Side-chain swaps in a nanobody against a DUF2095 domain protein

The starting design is a 126-residue nanobody that sits against helices and adjoining loops of its target, a DUF2095 domain-containing protein from the TACK group.

Target: MSEWARRAHHYLNVTGRLRGFRNLSEGQRYEVIREGILEFMRDNPIGEDEAEEALEWFLARRKIHEARVFAKVMGLRIGRRRV

Starting nanobody: DVQLVESGGGLVQAGGSLRVSCAASGRTSSILGSGWFRQAPGKEREFVAAINLVGGSTYYADSVKGRFTISRDSAKNTVYLQMNSLKPEDTAVYYCAAAGSILLRRYRDEDVYDYWGQGTQVTVSS

This is the structural model for those sequences.
């Protein structure tokens, strides 16, 4: 369980970053989530071991956009995305 | 895309100081980490220093700790390497590199860096 990922997702929610999401292009969706994640990271650093748990948290809860952004920002791969 | 241009290299006597700069242009908002590598003649390119552009954490090779300082000016999209107490062994081409991801434990690994400059020569004479 990743407390960091739970808090990051909550942050995106309460700051309105997820509001109106379906009206955005894929690029705009990516940038909105990226801005929010980086904003949260500035005050909430995360290490490499925790980063893998956070990615798993996002994937397990079907937060696919957050997972893709977070994986890119942390240099991680989504290894089970396709088989 | 992202372009990196190094400047500030030159000839300096041992014990002297020099500051090299790395100016980024293009999609600079995609850059989250930056670093310096160097390559002496006949040797493999080696890690020198790195900085995260989120959080500001810094990393140094043991051979340069206490002598070199990496810093940034976000308004100018520029990263600096201040090199003090230079030794002949510091003679190399210095390369700027940038990553689209935050630098973690693998900050020494060239594969983490997505963009590279063409290098600037630093020569330290005896």
């Amino acid at each position: 369980m990743s407390e960091w990922a739970r808090r990051a997702h909550h942050y995106l929610n309460v700051t309105g970053r997820l509001r109106g999401f379906r009206n955005l292009s894929e690029g705009q969706r990516y940038e909105v989530i990226r801005e929010g994640i980086l904003e949260f990271m500035r005050d909430n650093p995360i290490g490499e071991d925790e980063a893998e748990e956070a990615l798993e948290w996002f994937l397990a809860r079907r937060k696919i956009h957050e997972a893709r952004v977070f994986a890119k920002v942390m240099g991680l791969r989504i290894g089970r995305r396709r088989v | 895309d992202v372009q990196l241009v190094e400047s500030g290299g030159g000839l300096v006597q041992a014990g002297g100081s020099l500051r090299v700069s790395c100016a980024a242009s293009g999609r600079t908002s995609s850059i989250l980490g930056s670093g310096w590598f160097r390559q002496a003649p006949g040797k493999e390119r080696e890690f020198v220093a790195a900085i995260n552009l989120v959080g500001g954490s810094t990393y140094y090779a043991d051979s340069v700790k206490g002598r070199f300082t990496i810093s940034r000016d976000s308004a100018k999209n520029t990263v600096y390497l201040q090199m003090n107490s230079l030794k002949p062994e510091d003679t190399a081409v210095y390369y700027c590199a940038a990553a689209g991801s935050i630098l973690l434990r693998r900050y020494r690994d060239e594969d983490v860096y997505d963009y590279w400059g063409q290098g600037t020569q630093v020569t330290v004479s005896s």

All structures and binding outcomes here are computed predictions, not measurements. Numbering runs sequentially along each chain, and every swap is in the binder.

In CDR1, S29 makes a backbone hydrogen bond to target R34, and L32 rests on target L38 and V73. In CDR3, I102 packs against target M41 and V73, pairing backbones with V73. L104 lies on target E48 and M74, while R105 engages target E48 and forms a salt bridge with D49. This design is the current lead.

Q: Are L32W, S101Q and R106S expected to increase affinity?

A: No, a large decrease is expected. The candidate has no reliable pose. Tryptophan may be too bulky for leucine's place against target L38 and V73, though the swaps cannot be separated.

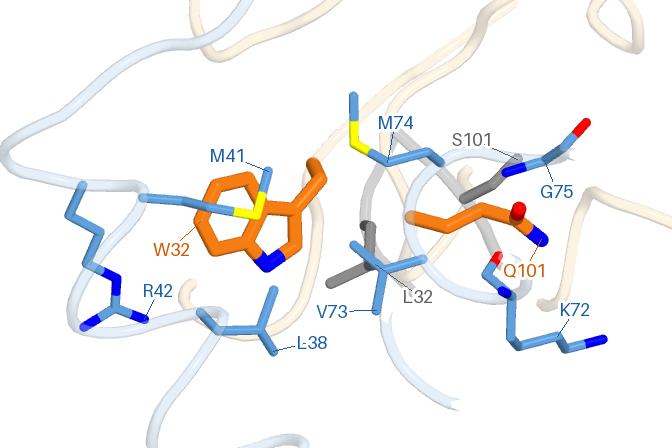
L32W and S101Q near target L38 and V73, with old side chains gray, new ones orange and target residues blue. These views use one predicted model apiece and draw its polar contacts as dashes; the discussion ignores those that don't recur across predictions.

Q: True or false: R27F, S30K and S101G would boost affinity.

A: False; predicted affinity drops sharply, with no convincing placement. The original residues touch the target lightly at most, so lost contacts do not explain this.

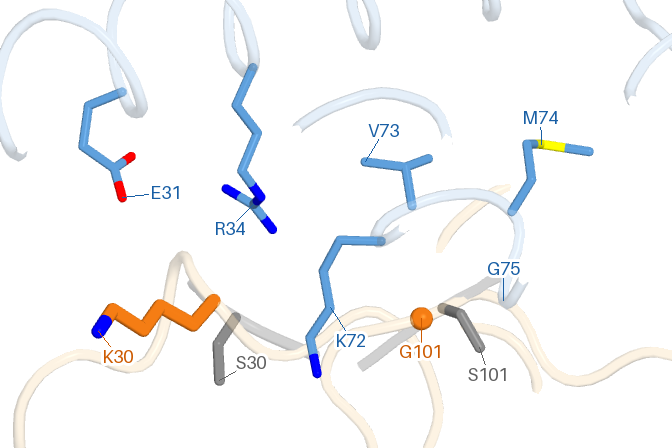
S101G and S30K with target R34 and K72 to G75.

Q: Would you expect S30D, S101L and R105N to destabilise the complex?

A: No, predicted stability stays about level. D30 and L101 only graze the target. N105 loses the bridge to target D49 but hydrogen-bonds to E48. Binder V54 gains packing on target M41 and R42, perhaps compensating, while I102 loses its packing on V73.

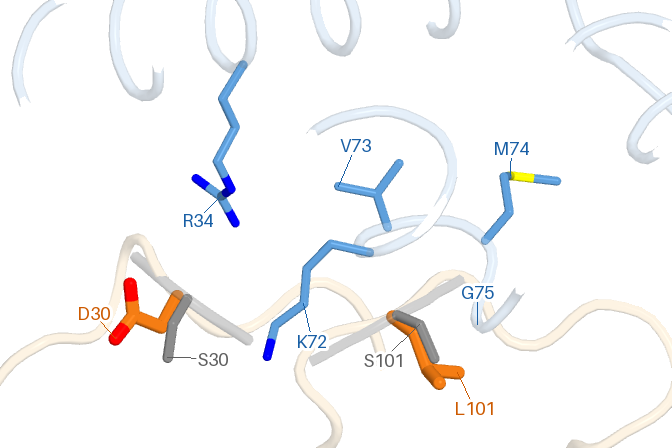
S101L and S30D beside target R34, K72 and V73.

Q: Estimate whether S29N, L32K and R105K improve, impair or maintain binding.

A: They likely impair it severely, leaving the pose uncertain. K105 preserves a positive charge, but K32 introduces one where leucine met nonpolar target L38 and V73, a plausible cost.

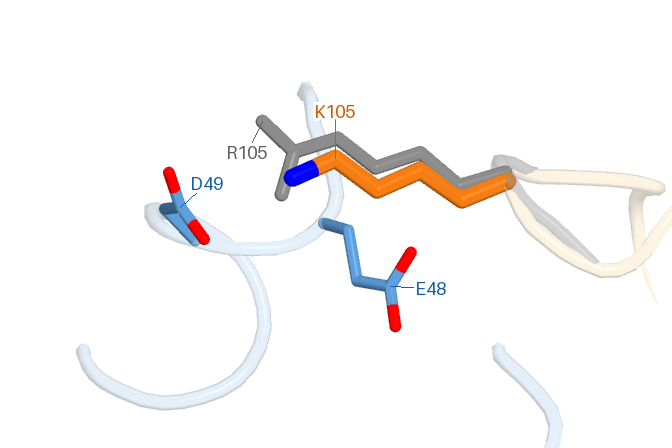
R105K overlaid on the lead's pose, near target E48 and D49.

Q: Could S30W, I102M and R106Y give a tighter hold?

A: No, the predicted hold stays similar, though the pose shifts. W30 lies on target E31 and R34, Y106 reaches target R77, and M102 keeps isoleucine's contacts while adding M74. New salt bridges form, but the backbone hydrogen bonds of binder S29 and R105 disappear, possibly cancelling the gains.

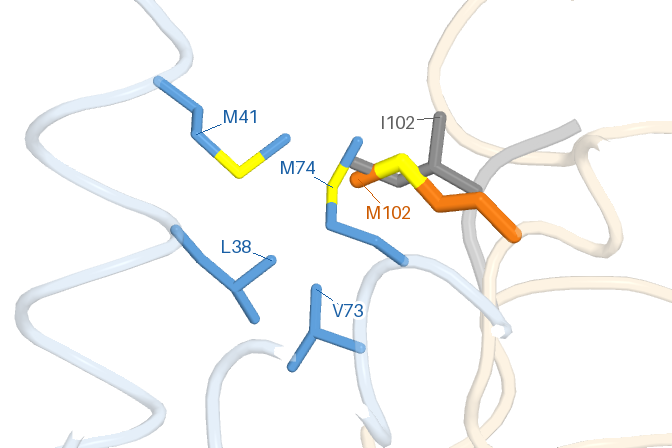
I102M among target L38, M41, V73 and M74.

Q: Are S29D, S30G and S101D expected to raise affinity?

A: No, a steep fall is expected, and no dependable pose emerges. Altering serines 29 and 30 may unsettle the loop whose backbone meets target R34.

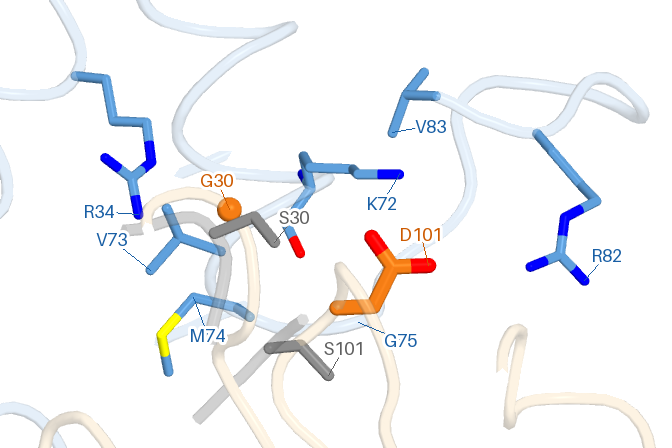
S101D and S30G with target R34 and K72 to G75.

Q: True or false: G33E, L103P and D109L would strengthen binding.

A: False; predicted binding is far weaker, without a trustworthy pose. None of these positions steadily touches the target, so contacts offer no explanation.

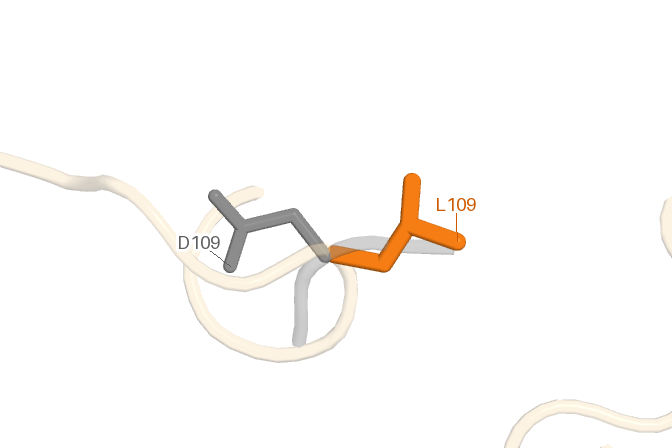
D109L overlaid on the lead's pose, with no target residue close enough to draw.

Q: Would S30A, L32R, G100E and R106L destabilise the complex?

A: Yes, the model predicts strong destabilisation and cannot place the binder reliably. Arginine at 32, like lysine, probably suits the greasy surface of target L38 and V73 poorly.

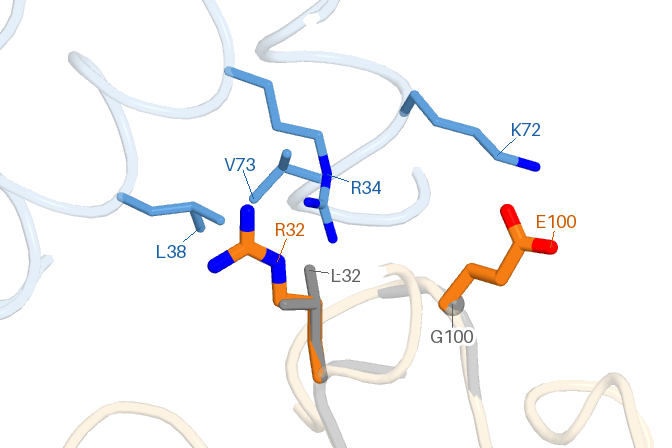
L32R and G100E overlaid on the lead's pose, near target L38, K72 and V73.

Q: Are L32F, S101T and R105K likely to improve, impair or maintain binding?

A: They likely impair it greatly, and the pose is again unresolved. Phenylalanine is nonpolar, so shape may also matter against target L38 and V73, although R105K recurs here too.

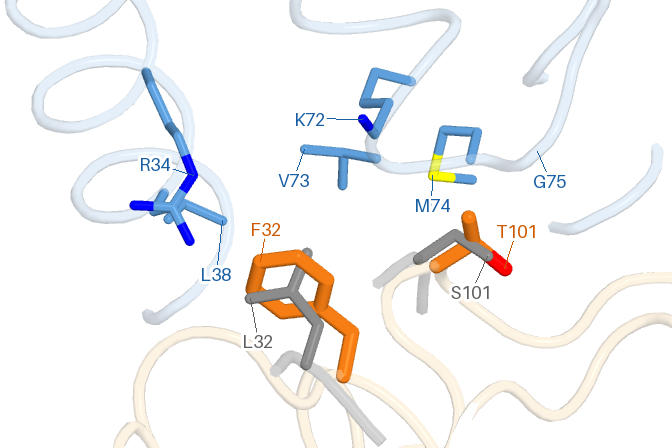
S101T and L32F near target L38, V73 and G75.

Q: Could G100D, S101K, L103P and D109E tighten the hold?

A: No, the modelled hold is much the same. K101 settles against target G75 and binder V54 against target M41. D100 merely brushes target K72, while P103 and E109 make no lasting contact.

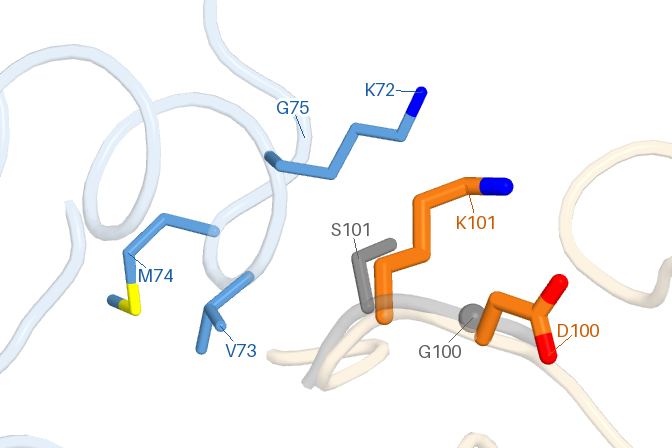
S101K and G100D alongside target K72 to G75.

Q: Are L32F, V54S, L104I and R106Y expected to increase affinity?

A: No, a large loss is expected, with no credible pose. Besides replacing L32, the candidate moves a side-chain branch closer to the backbone at 104, which may spoil the fit against target E48 and M74.

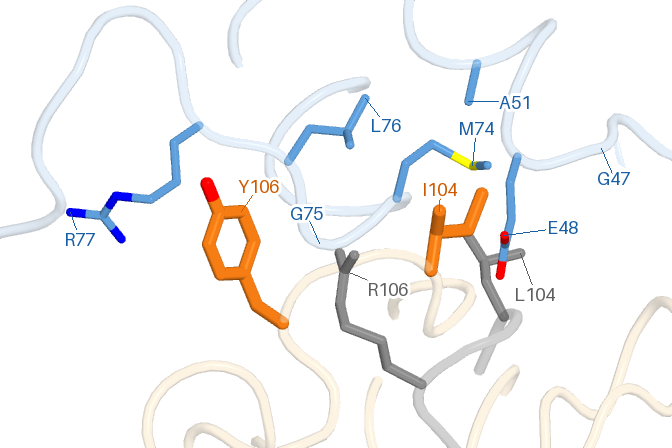
L104I and R106Y near target E48, M74 and R77.

Q: True or false: G100D, S101K, R105S and R108S would boost affinity.

A: True, predicted affinity goes up. K101 and V54 again pack on target G75 and M41, respectively. S105 gives up the bridge to target D49 but keeps the backbone hydrogen bond to E48 and adds another, a natural role for a hydroxyl beside a carboxylate. D100 still just skims target K72, and S108 stays clear.

G100D and S101K appeared in the previous level result, so the arginine replacements may matter, though neither is isolated. This becomes the current lead, carrying all four swaps forward.

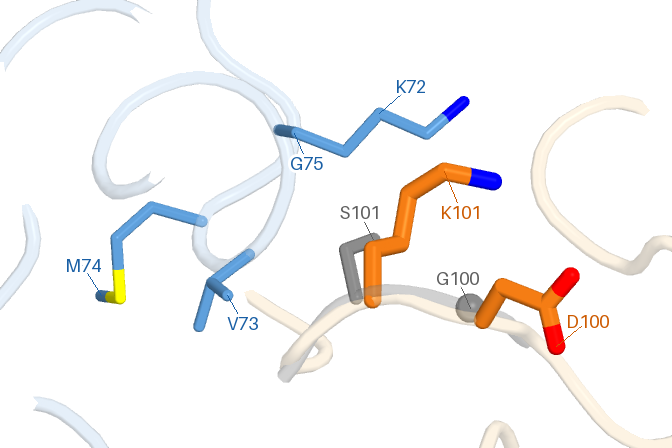
S101K and G100D against target K72, V73, M74 and G75.

Q: Would you expect L32F, K101E, L104N and S105V to destabilise the complex?

A: Yes, severe destabilisation is predicted, and no firm pose remains. Valine lacks serine's hydroxyl for target E48, and asparagine brings a polar group to where leucine covered target M74. Either could contribute, as could the other swaps.

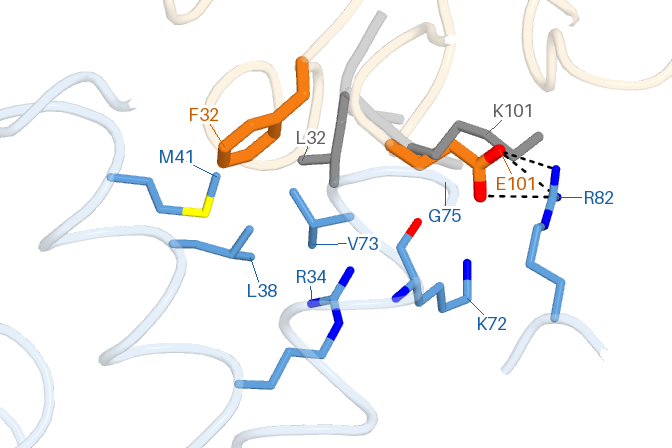
K101E and L32F near target L38, V73 and G75.

Q: Estimate how S34M, V54P, S105R and D109E affect binding.

A: They likely impair it. R105 forms salt bridges with target E48 and D49, but P54 loses valine's close packing on target M41 and R42. Binder M34 and E109 make no steady contact. Restoring the bridges evidently does not offset the combined cost.

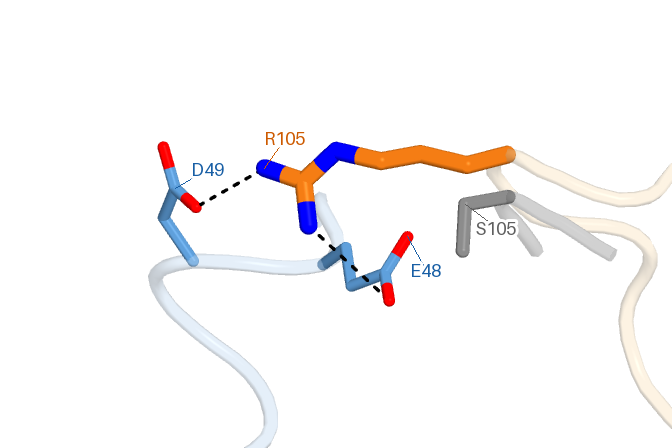
S105R beside target E48 and D49.

Q: Could L32F, I102V and S105H give a tighter hold?

A: No, a far looser hold is predicted, with the placement in doubt. The shorter V102 may not reach target M74, and H105 may not reproduce serine's bonding to target E48. L32F also remains a suspect.

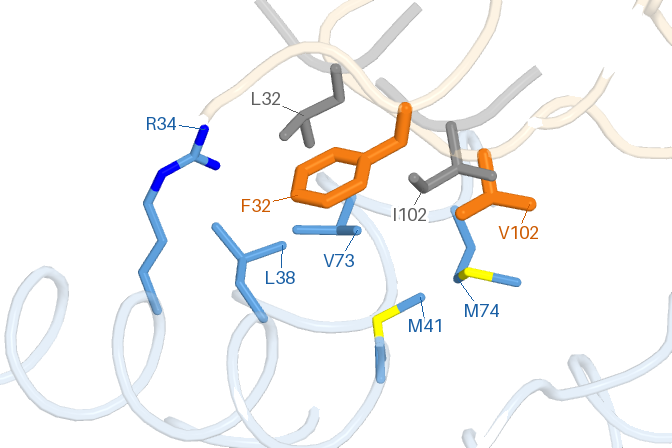
I102V and L32F among target L38, M41, V73 and M74.

Q: Are G33Q, L103P and E110A expected to increase affinity?

A: Yes, an increase is expected. None of these positions has steady target contact before or after, so the gain is unexplained. Proline might stiffen CDR3, but L103P also appeared in level and much weaker candidates and cannot take the credit. The current lead now includes these swaps.

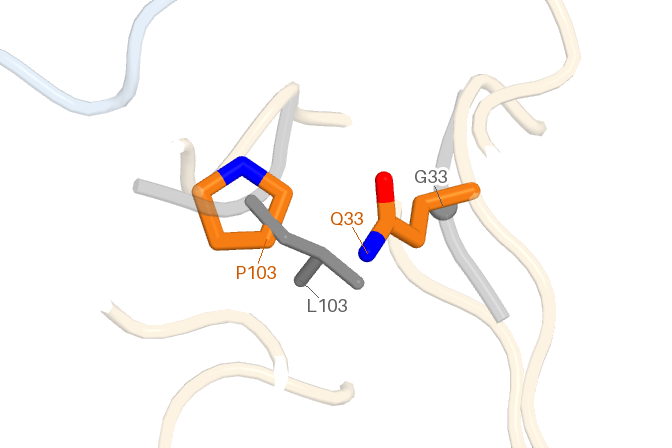
L103P and G33Q, with no target residue near enough to show.

Q: True or false: G55N, D100K, I102K and S105N would raise affinity.

A: False; predicted affinity plunges, and the pose is unreliable. K102 puts a charge where isoleucine packed on target V73 and M74, a likely mismatch. Asparagine at 105 was tolerated earlier, making it a less obvious cause.

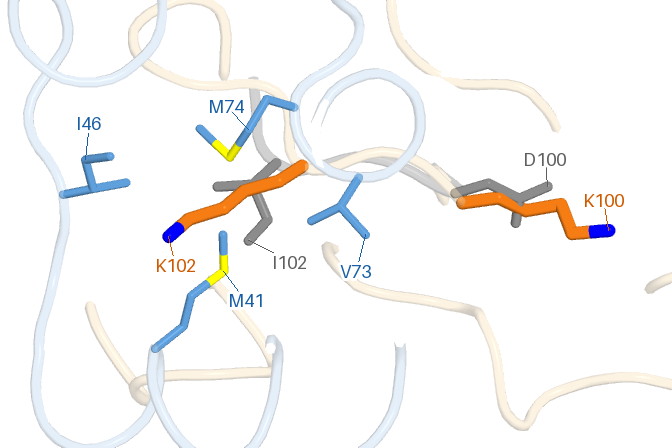
I102K and D100K overlaid on the lead's pose, near target M41, V73 and M74.

Q: Would V54M, I102F and L104T destabilise the complex?

A: Yes, it is likely much less stable, with no well-defined pose. All three replace residues nestled against target M41, V73 or M74. A rigid ring at 102 may fit worse than flexible methionine did, and threonine offers less nonpolar surface at 104.

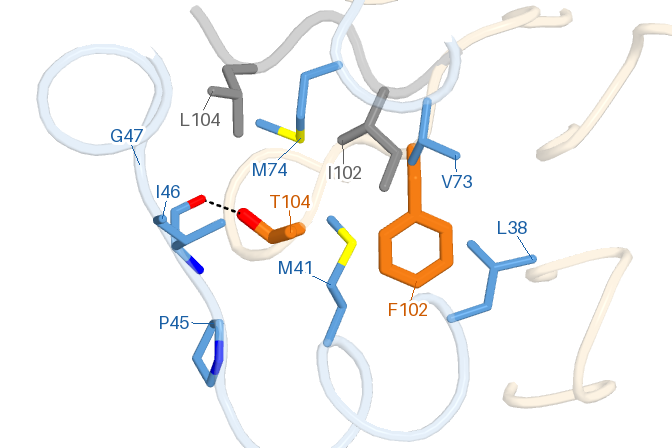
I102F and L104T near target M41, V73 and M74.

The best design overall carries G33Q, G100D, S101K, L103P, R105S, R108S and E110A. It is predicted to bind far better than the start, with moderate confidence in its modelled interface.

Final nanobody: DVQLVESGGGLVQAGGSLRVSCAASGRTSSILQSGWFRQAPGKEREFVAAINLVGGSTYYADSVKGRFTISRDSAKNTVYLQMNSLKPEDTAVYYCAAADKIPLSRYSDADVYDYWGQGTQVTVSS

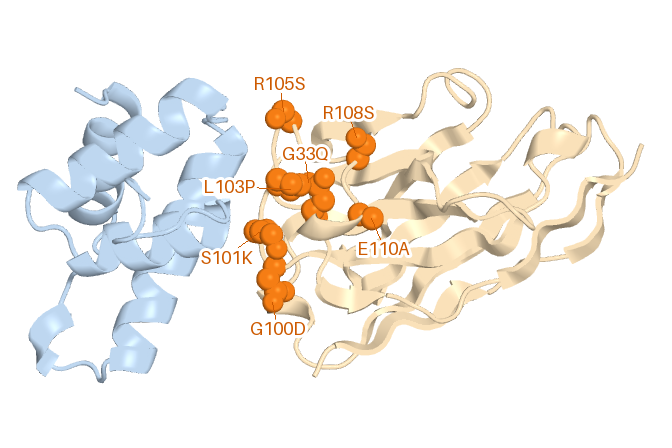
The final complex, with target pale blue, binder pale orange and side chains differing from the start as orange spheres.

The predictions favor medium-sized aliphatic side chains over the target's L38, M41, V73 and M74: binder L32, V54, I102 and L104. Methionine is tolerated at 102, where the backbone pairs with target V73. Around this patch, they favor binder S29 and S30 making backbone hydrogen bonds to target R34, K101 lying on target G75, and a small polar S105 bonding to target E48. A salt bridge to target D49 appears dispensable.

They disfavor charges or aromatic rings at binder positions 32 and 102, and every candidate replacing L32, V54 or L104 is predicted to bind worse. Because swaps always come in groups, these preferences remain inferences about individual positions.